# Designing a minibinder against a MarR family regulator

Target, a MarR family winged helix-turn-helix transcriptional regulator from Bacillaceae: MKKKTVDLFEFIHTMGIFDGLTMQKWNRKFKYNLGITPIIVLSHLSQYERLRGVELADKLELTPGAITNITNKLYEKKLISRTTDPNNRRSNYYSLEEEGLKVLKEAIRVGREMQLDIVEILTIEEQEQMLNIYKKINKALSTER

Starting binder, 73 residues: SMDPKAIEAARTALDAMEEYLDTGGKSLTREELGEQALIVYNFFKAAEYLGYEDEPEVQELRARRQNVQRRFD

Folding the sequences together gives this model.
Amino acid sequence: MKKKTVDLFEFIHTMGIFDGLTMQKWNRKFKYNLGITPIIVLSHLSQYERLRGVELADKLELTPGAITNITNKLYEKKLISRTTDPNNRRSNYYSLEEEGLKVLKEAIRVGREMQLDIVEILTIEEQEQMLNIYKKINKALSTER
Amino acid sequence: SMDPKAIEAARTALDAMEEYLDTGGKSLTREELGEQALIVYNFFKAAEYLGYEDEPEVQELRARRQNVQRRFD
Repeated sequence: MKKKTVDLFEFIHTMGIFDGLTMQKWNRKFKYNLGITPIIVLSHLSQYERLRGVELADKLELTPGAITNITNKLYEKKLISRTTDPNNRRSNYYSLEEEGLKVLKEAIRVGREMQLDIVEILTIEEQEQMLNIYKKINKALSTER
Repeated sequence: SMDPKAIEAARTALDAMEEYLDTGGKSLTREELGEQALIVYNFFKAAEYLGYEDEPEVQELRARRQNVQRRFD
């Protein structure tokens, strides 16, 4: 009996297992106890002298509350500095500290290493197939816009 | 912190998936099970993206998800 479509549960379940396993691998390799979105914040701060909370929220498409949570975590770890906007005392400017740059560089190194480790599980033919599947999906998503 | 409504939705979806396992697959259709799995998946993607993965309620649900995943495998 032919299946018409992939079992939704099997697909989602498999994706969930993959996400959990890669998170475990990340946590073992990256010693600073930060998830991906705080790292993206550090990356944006590495590109600009300073950014306001609203600018970070816009760039990452996050709520002000989410930005406050992430920046508080980064500030507590001494990875960013925080100064009050002299023209708006409810607003802060954020800048990358030297230790924040070290953490960002290490995150990039670990991320690259993990990506290579995962790809190397596959045969060359499987790598080509995966690349072509992503290209097909990307093309379809791009033309919808 | 994570939206309390999102936490409750994820908890309810995990409850439903656990019931499916407990009843030997009789409490939901396969399609309905897939929908519950999707709710749970999206919850953790949002928690990760929003930076709330370390919150106690998120960690509790993560442990439940890990147990559910093991039971399916």

The site ran from a largely hydrophobic helical face of the target, around F9, I12 and M15, past D19 and on to I36, L62, N69 and K73. The binder's helix 2 made most of the contacts, with the following loop near target N69 and K73, and helix 3 near target F9 and H13.

All structures here were computed, and every binding outcome is a prediction from those models, not a measurement. Each design was built on the best one so far, the working design, and compared with it.

## Around target F9 and I12

The first design changed F72, a helix 3 residue that packed on target F9, to isoleucine. For F72I, predicted binding went down. I72 still touched F9, so the loss probably reflected the quality of the packing: a branched aliphatic chain cannot offer the broad face of an aromatic ring.

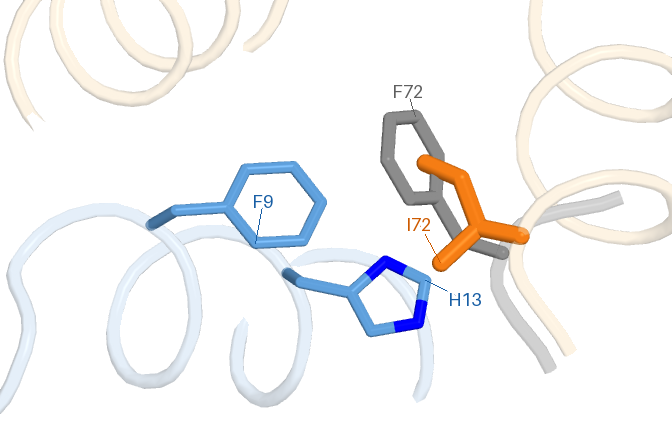
F72I beside target F9 and H13, with the old side chain gray, the new one orange and target residues blue, as in all the close-ups. Only one of the repeated predictions is pictured each time, with dashes for its possible hydrogen bonds; the discussion ignores those that don't recur across predictions.

L33Y changed a helix 2 leucine that also lay against target F9. The computed verdict was a large loss. The model no longer placed the binder with confidence, so there were no reliable contacts to read, but the position may need a close fit that tyrosine overfills.

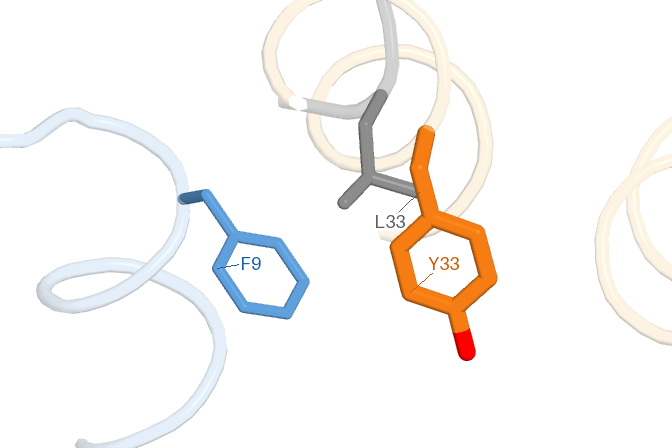
L33Y beside target F9.

Further along helix 2, L38 rested on target I12. The L38F variant was predicted to bind far worse and was dropped. Its docking was uncertain too. Phenylalanine is hydrophobic like leucine, so its extra bulk and rigidity were the likelier trouble.

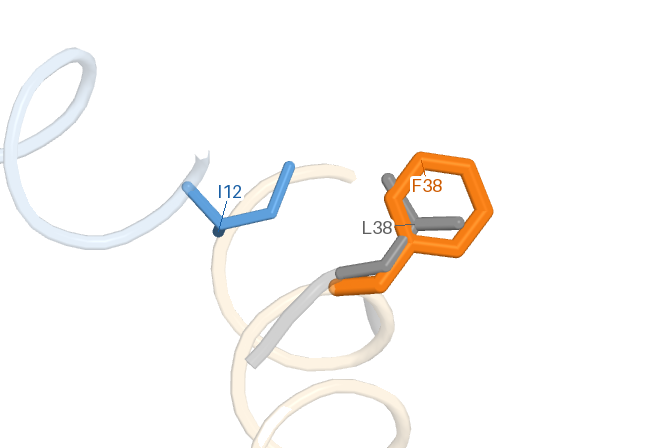
L38F beside target I12.

R30E and K45F came together in helix 2. R30 had packed on target D7 and F9 and formed salt bridges with D7 and E10, while K45 paired with target D19. Against the working design, modelled affinity fell sharply, and no dependable pose emerged. Putting an acid beside two acids and removing the partner of a third both looked unfavorable, though their shares could not be separated.

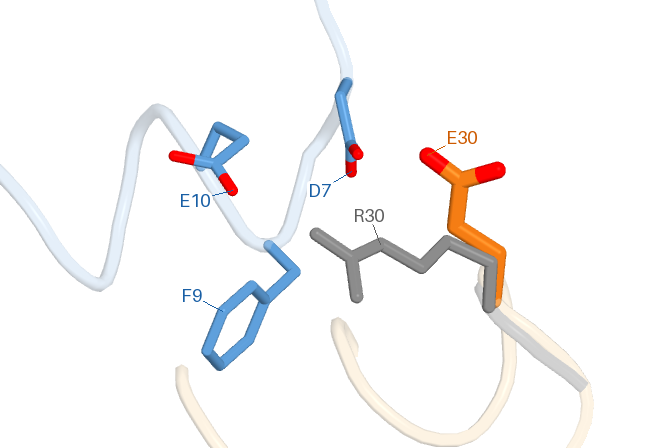
R30E, with the variant laid onto the earlier design's pose, near target D7, F9 and E10.

## The middle and end of helix 2

Binder Y41 lay across target I12, M15, G16 and D19 and hydrogen-bonded to D19. With Y41M, predicted binding headed steeply down, and the complex became uncertain. Methionine has neither the flat ring nor the hydroxyl, and presumably could not both cover this surface and engage the aspartate.

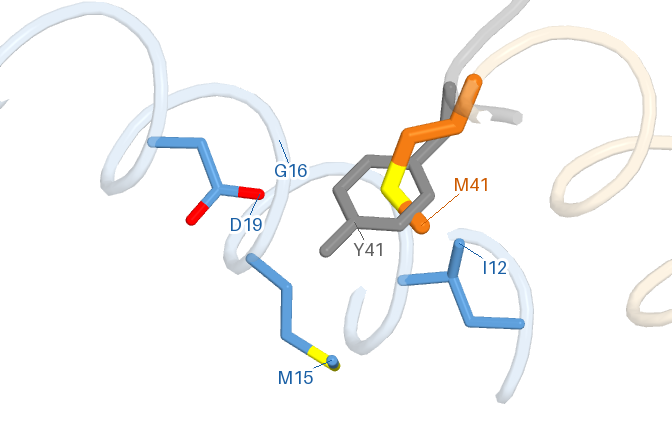
Y41M among target I12, M15, G16 and D19.

The next design combined E48S, where the helix 2 glutamate packed on target I36, with F72L, at the contact with target F9. The calculation returned a loss, without a trustworthy pose. Serine may have been too short to reach I36, but F72L also removed a ring, and either could have been responsible.

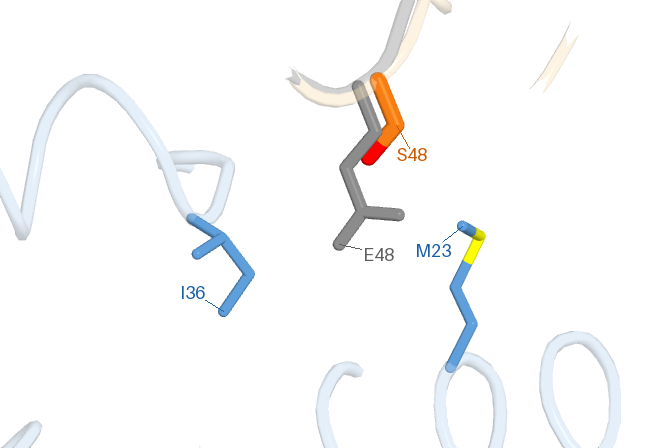
E48S near target M23 and I36.

A46, also in helix 2, had no steady contact with the target. The A46Q variant was predicted to bind better and became the working design. Q46 made no steady contact either, so the interface did not explain the gain. An effect on the binder's own helices was possible, but that is conjecture.

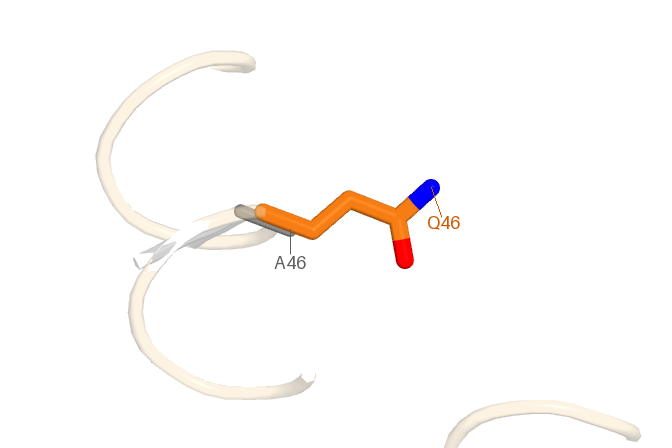
A46Q, with no target residue close enough to be drawn.

## The flanks and center of the interface

R30K was paired with E53Q. In the working design, R30 packed on target D7 and F9 and formed a salt bridge with D7, while E53, in the loop, only grazed target G35. From that baseline, the pair greatly lowered predicted affinity. K30 kept the salt bridge but lost the packing, Q53 brushed target G35 and K73, and binder G51 lost a backbone hydrogen bond to target K73. Positive charge alone may not replace arginine's flat guanidinium group, although E53Q could have contributed.

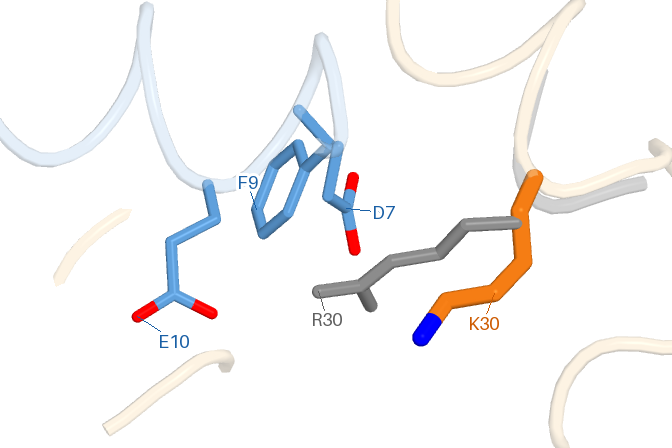
R30K near target D7, F9 and E10.

F72H put histidine in place of the phenylalanine against target F9. Computed binding moved a long way down. H72 still packed on F9 and added a hydrogen bond to target E10, while binder R30 stopped packing on target D7. The new bond evidently did not pay for the exchange. Together with F72I, this suggested a preference for a ring that is both large and nonpolar.

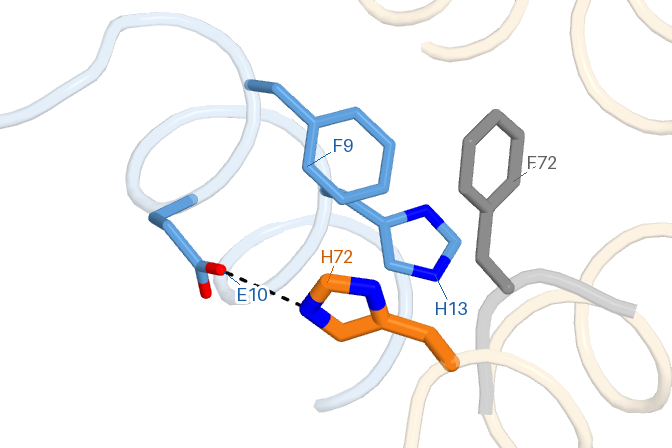
F72H beside target F9, E10 and H13.

R30F, tested alone, replaced the arginine that packed on target D7 and F9 and paired with D7. The predicted result was a heavy loss, with no well-defined docking. A ring might pack on F9, but it offers nothing to the acidic residues nearby. All three substitutions here were consistent with a need for arginine's combination of charge and shape.

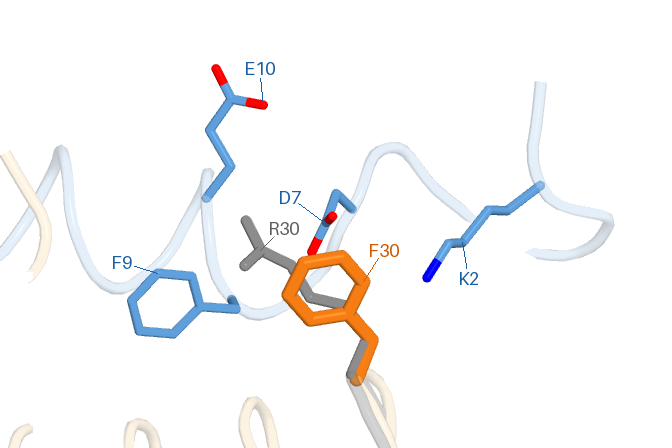
R30F near target K2, D7, F9 and E10.

Y41F came with F72V. The tyrosine had covered target I12, M15 and G16 and hydrogen-bonded to D19, and F72 had packed on target F9. This variant was expected to bind worse and was set aside. F41 kept those three packing contacts but had no hydroxyl for D19, and V72 touched target F9 and H13. The decline was milder than with Y41M, hinting that the ring does useful work, but the cost of the hydroxyl could not be separated from that of F72V.

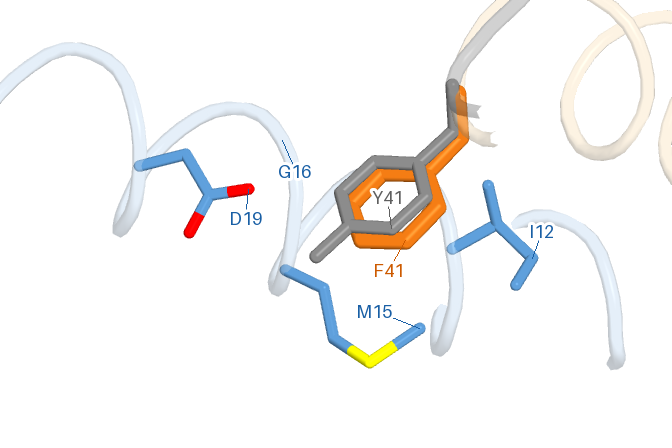
Y41F among target I12, M15, G16 and D19.

Y41T and Y52I replaced two tyrosines, the first spanning target I12 to D19 and the second packing from the loop onto target N69. Relative to the working design, predicted affinity dropped severely, and the binder's placement was unreliable. Threonine has a hydroxyl but probably lacked the reach to deliver it to D19. The effect of Y52I alone remained unknown.

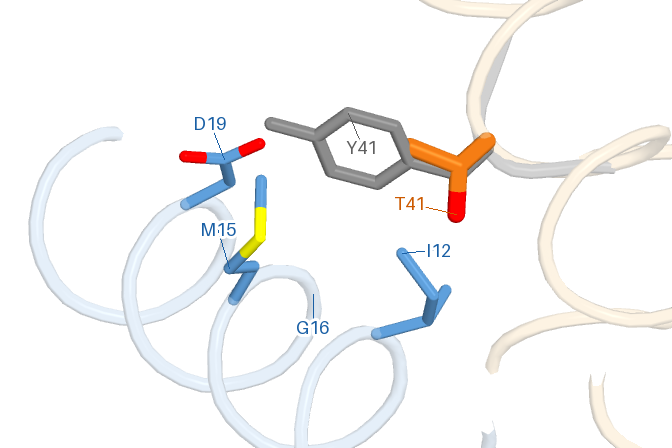
Y41T, with the variant laid onto the earlier design's pose, near target I12, M15, G16 and D19.

## The tip of helix 2

Y49R and L50A changed neighboring residues. Y49 hydrogen-bonded through its backbone to target T37, bonded to the backbone of target L60 and packed on L62, while L50 packed on target A66. Predicted binding went up, and both changes were carried forward alongside A46Q. R49 reproduced all three of the tyrosine's interactions, and A50 only lightly touched target T37, L62, A66, N69 and I70. Arginine may have suited the surroundings of acidic target E61, or alanine may have let the helix sit more comfortably. Neither change was tested alone.

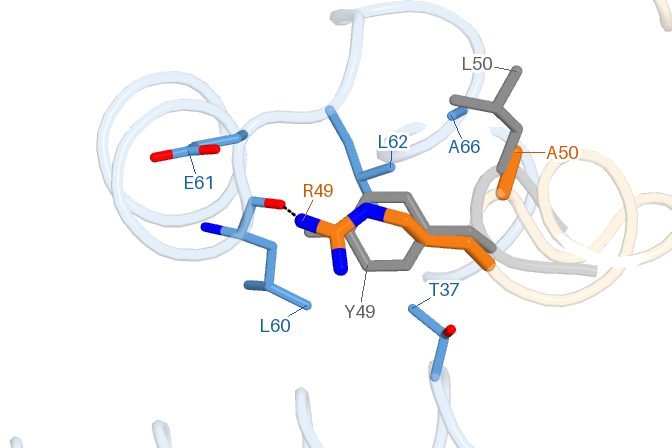
Y49R and L50A near target T37, L60, E61, L62 and A66.

## The target helix from F9 to D19

A37H was combined with R65K. A37 sat against target F9 and I12 from helix 2, and R65, in helix 3, barely reached target G16. The models judged the pair a loss. H37 touched F9, I12 and also target H13, K65 had no steady contact, and binder Y41 lost its packing on target G16. The larger histidine may have crowded a snug spot and disturbed Y41, though R65K could not be excluded.

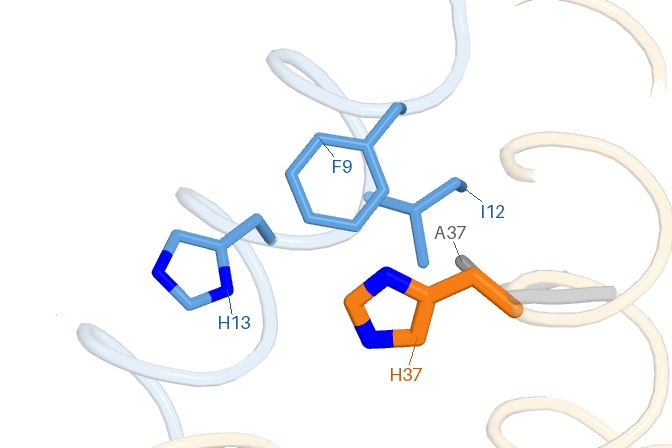
A37H beside target F9, I12 and H13.

L33A shortened the leucine that packed on target F9. This variant was predicted to bind much worse and was discarded. A33 still touched F9, and binder M17, Y20 and L21 now did too. However, binder R30 lost its packing on F9 and a salt bridge to target E10, and binder D73 lost its hydrogen bond to target H13. The interface seemed to have shifted around the vacated space. With tyrosine also disfavored, leucine appeared to be about the size this position needs.

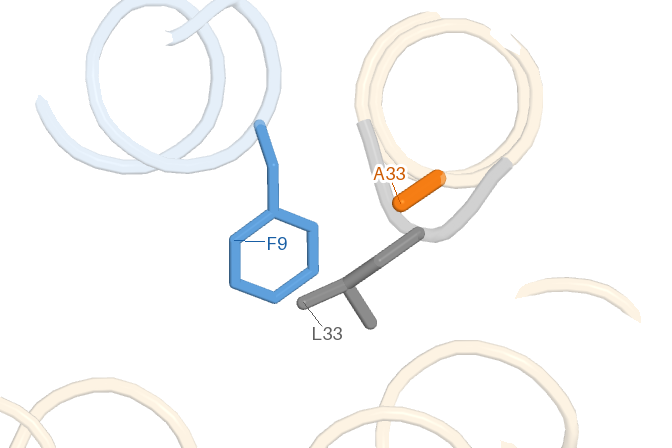
L33A beside target F9.

Y41H exchanged the tyrosine covering target I12, M15, G16 and D19 for a smaller, more polar ring. Compared with the working design, computed affinity was far lower, and the docking was again doubtful. Histidine can donate a hydrogen bond, but probably could not match tyrosine's reach to D19 or its nonpolar surface.

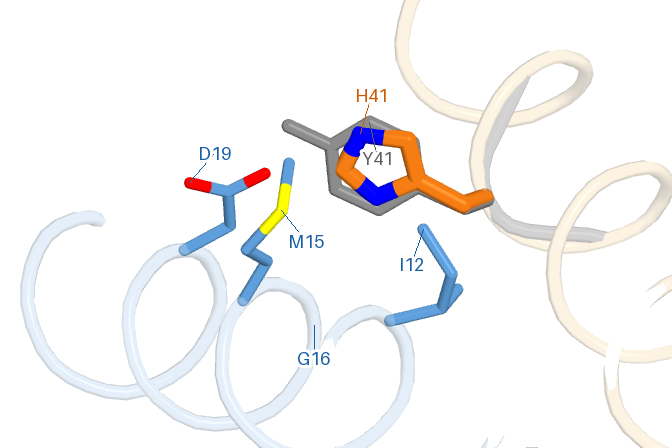
Y41H, with the variant laid onto the earlier design's pose, near target I12, M15, G16 and D19.

## The loop facing target K73

Binder D54 formed a salt bridge with target K73. With D54Q, predicted binding stayed about level, and the working design kept its aspartate. Q54 made only glancing contact with target N33 and K73. The salt bridge apparently contributed little, as is common for ion pairs exposed to water.

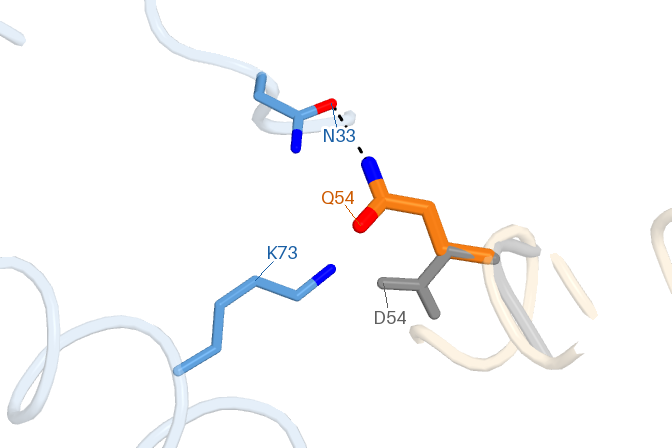
D54Q near target N33 and K73.

G51D added a side chain to the loop glycine, whose backbone hydrogen-bonded to target N69 and K73. The prediction was a gain, and the change was kept. D51 preserved both backbone bonds, packed on target P38, I70 and K73, and formed a salt bridge with K73, although binder R30 lost its bridge to target E10. The aspartate probably helped by filling unused space while pairing with the lysine, in a more enclosed setting than D54 had.

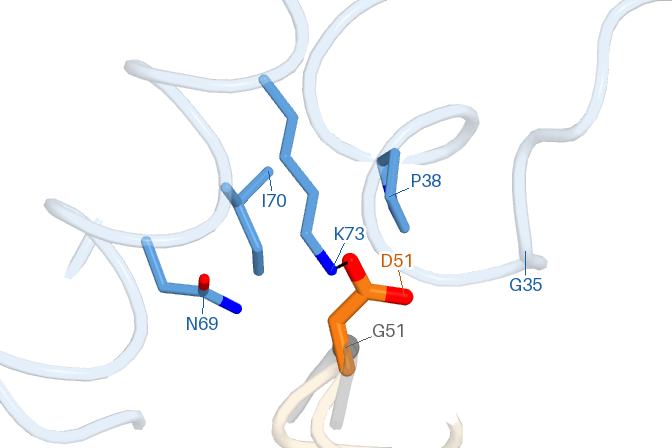
G51D among target G35, P38, N69, I70 and K73.

## The resulting complex

The best design overall carried A46Q, Y49R, L50A and G51D. It was predicted to bind far better than the starting binder, with a confidently modelled interface.

Final binder: SMDPKAIEAARTALDAMEEYLDTGGKSLTREELGEQALIVYNFFKQAERADYEDEPEVQELRARRQNVQRRFD

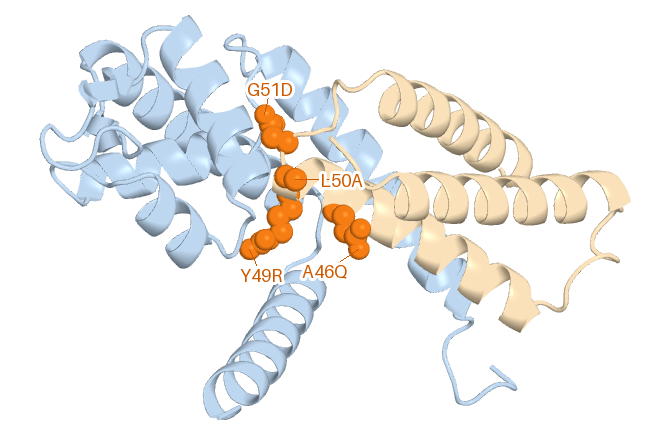
The whole final complex, with the target pale blue, the binder pale orange and the side chains that differ from the start as orange spheres.

## What this target wants

On the face around target F9 and I12, the predictions favor closely fitted hydrophobic side chains: leucine at binder positions 33 and 38, phenylalanine at 72 and, less certainly, alanine at 37. They also favor Y41, whose ring covers target I12, M15 and G16 while its hydroxyl reaches D19, and R30, which combines packing on target F9 with a salt bridge to D7. Binder K45 pairs with target D19, E48 packs on target I36 and Y52 on target N69, but none was changed alone.

The room for predicted improvement lay at the end of helix 2 and in the loop. There the models favor R49 and A50 as a pair, Q46 for reasons the contacts do not reveal, and an aspartate at 51 that packs against the target and pairs with its K73. The charge at binder position 54 appears dispensable.

The predictions argue against enlarging L33 or L38, shrinking L33, trading Y41 or F72 for smaller or aliphatic residues, and giving up R30. Nor do they favor extra contacts for their own sake, since new ones at binder positions 37 and 72 came with losses elsewhere and weaker modelled binding.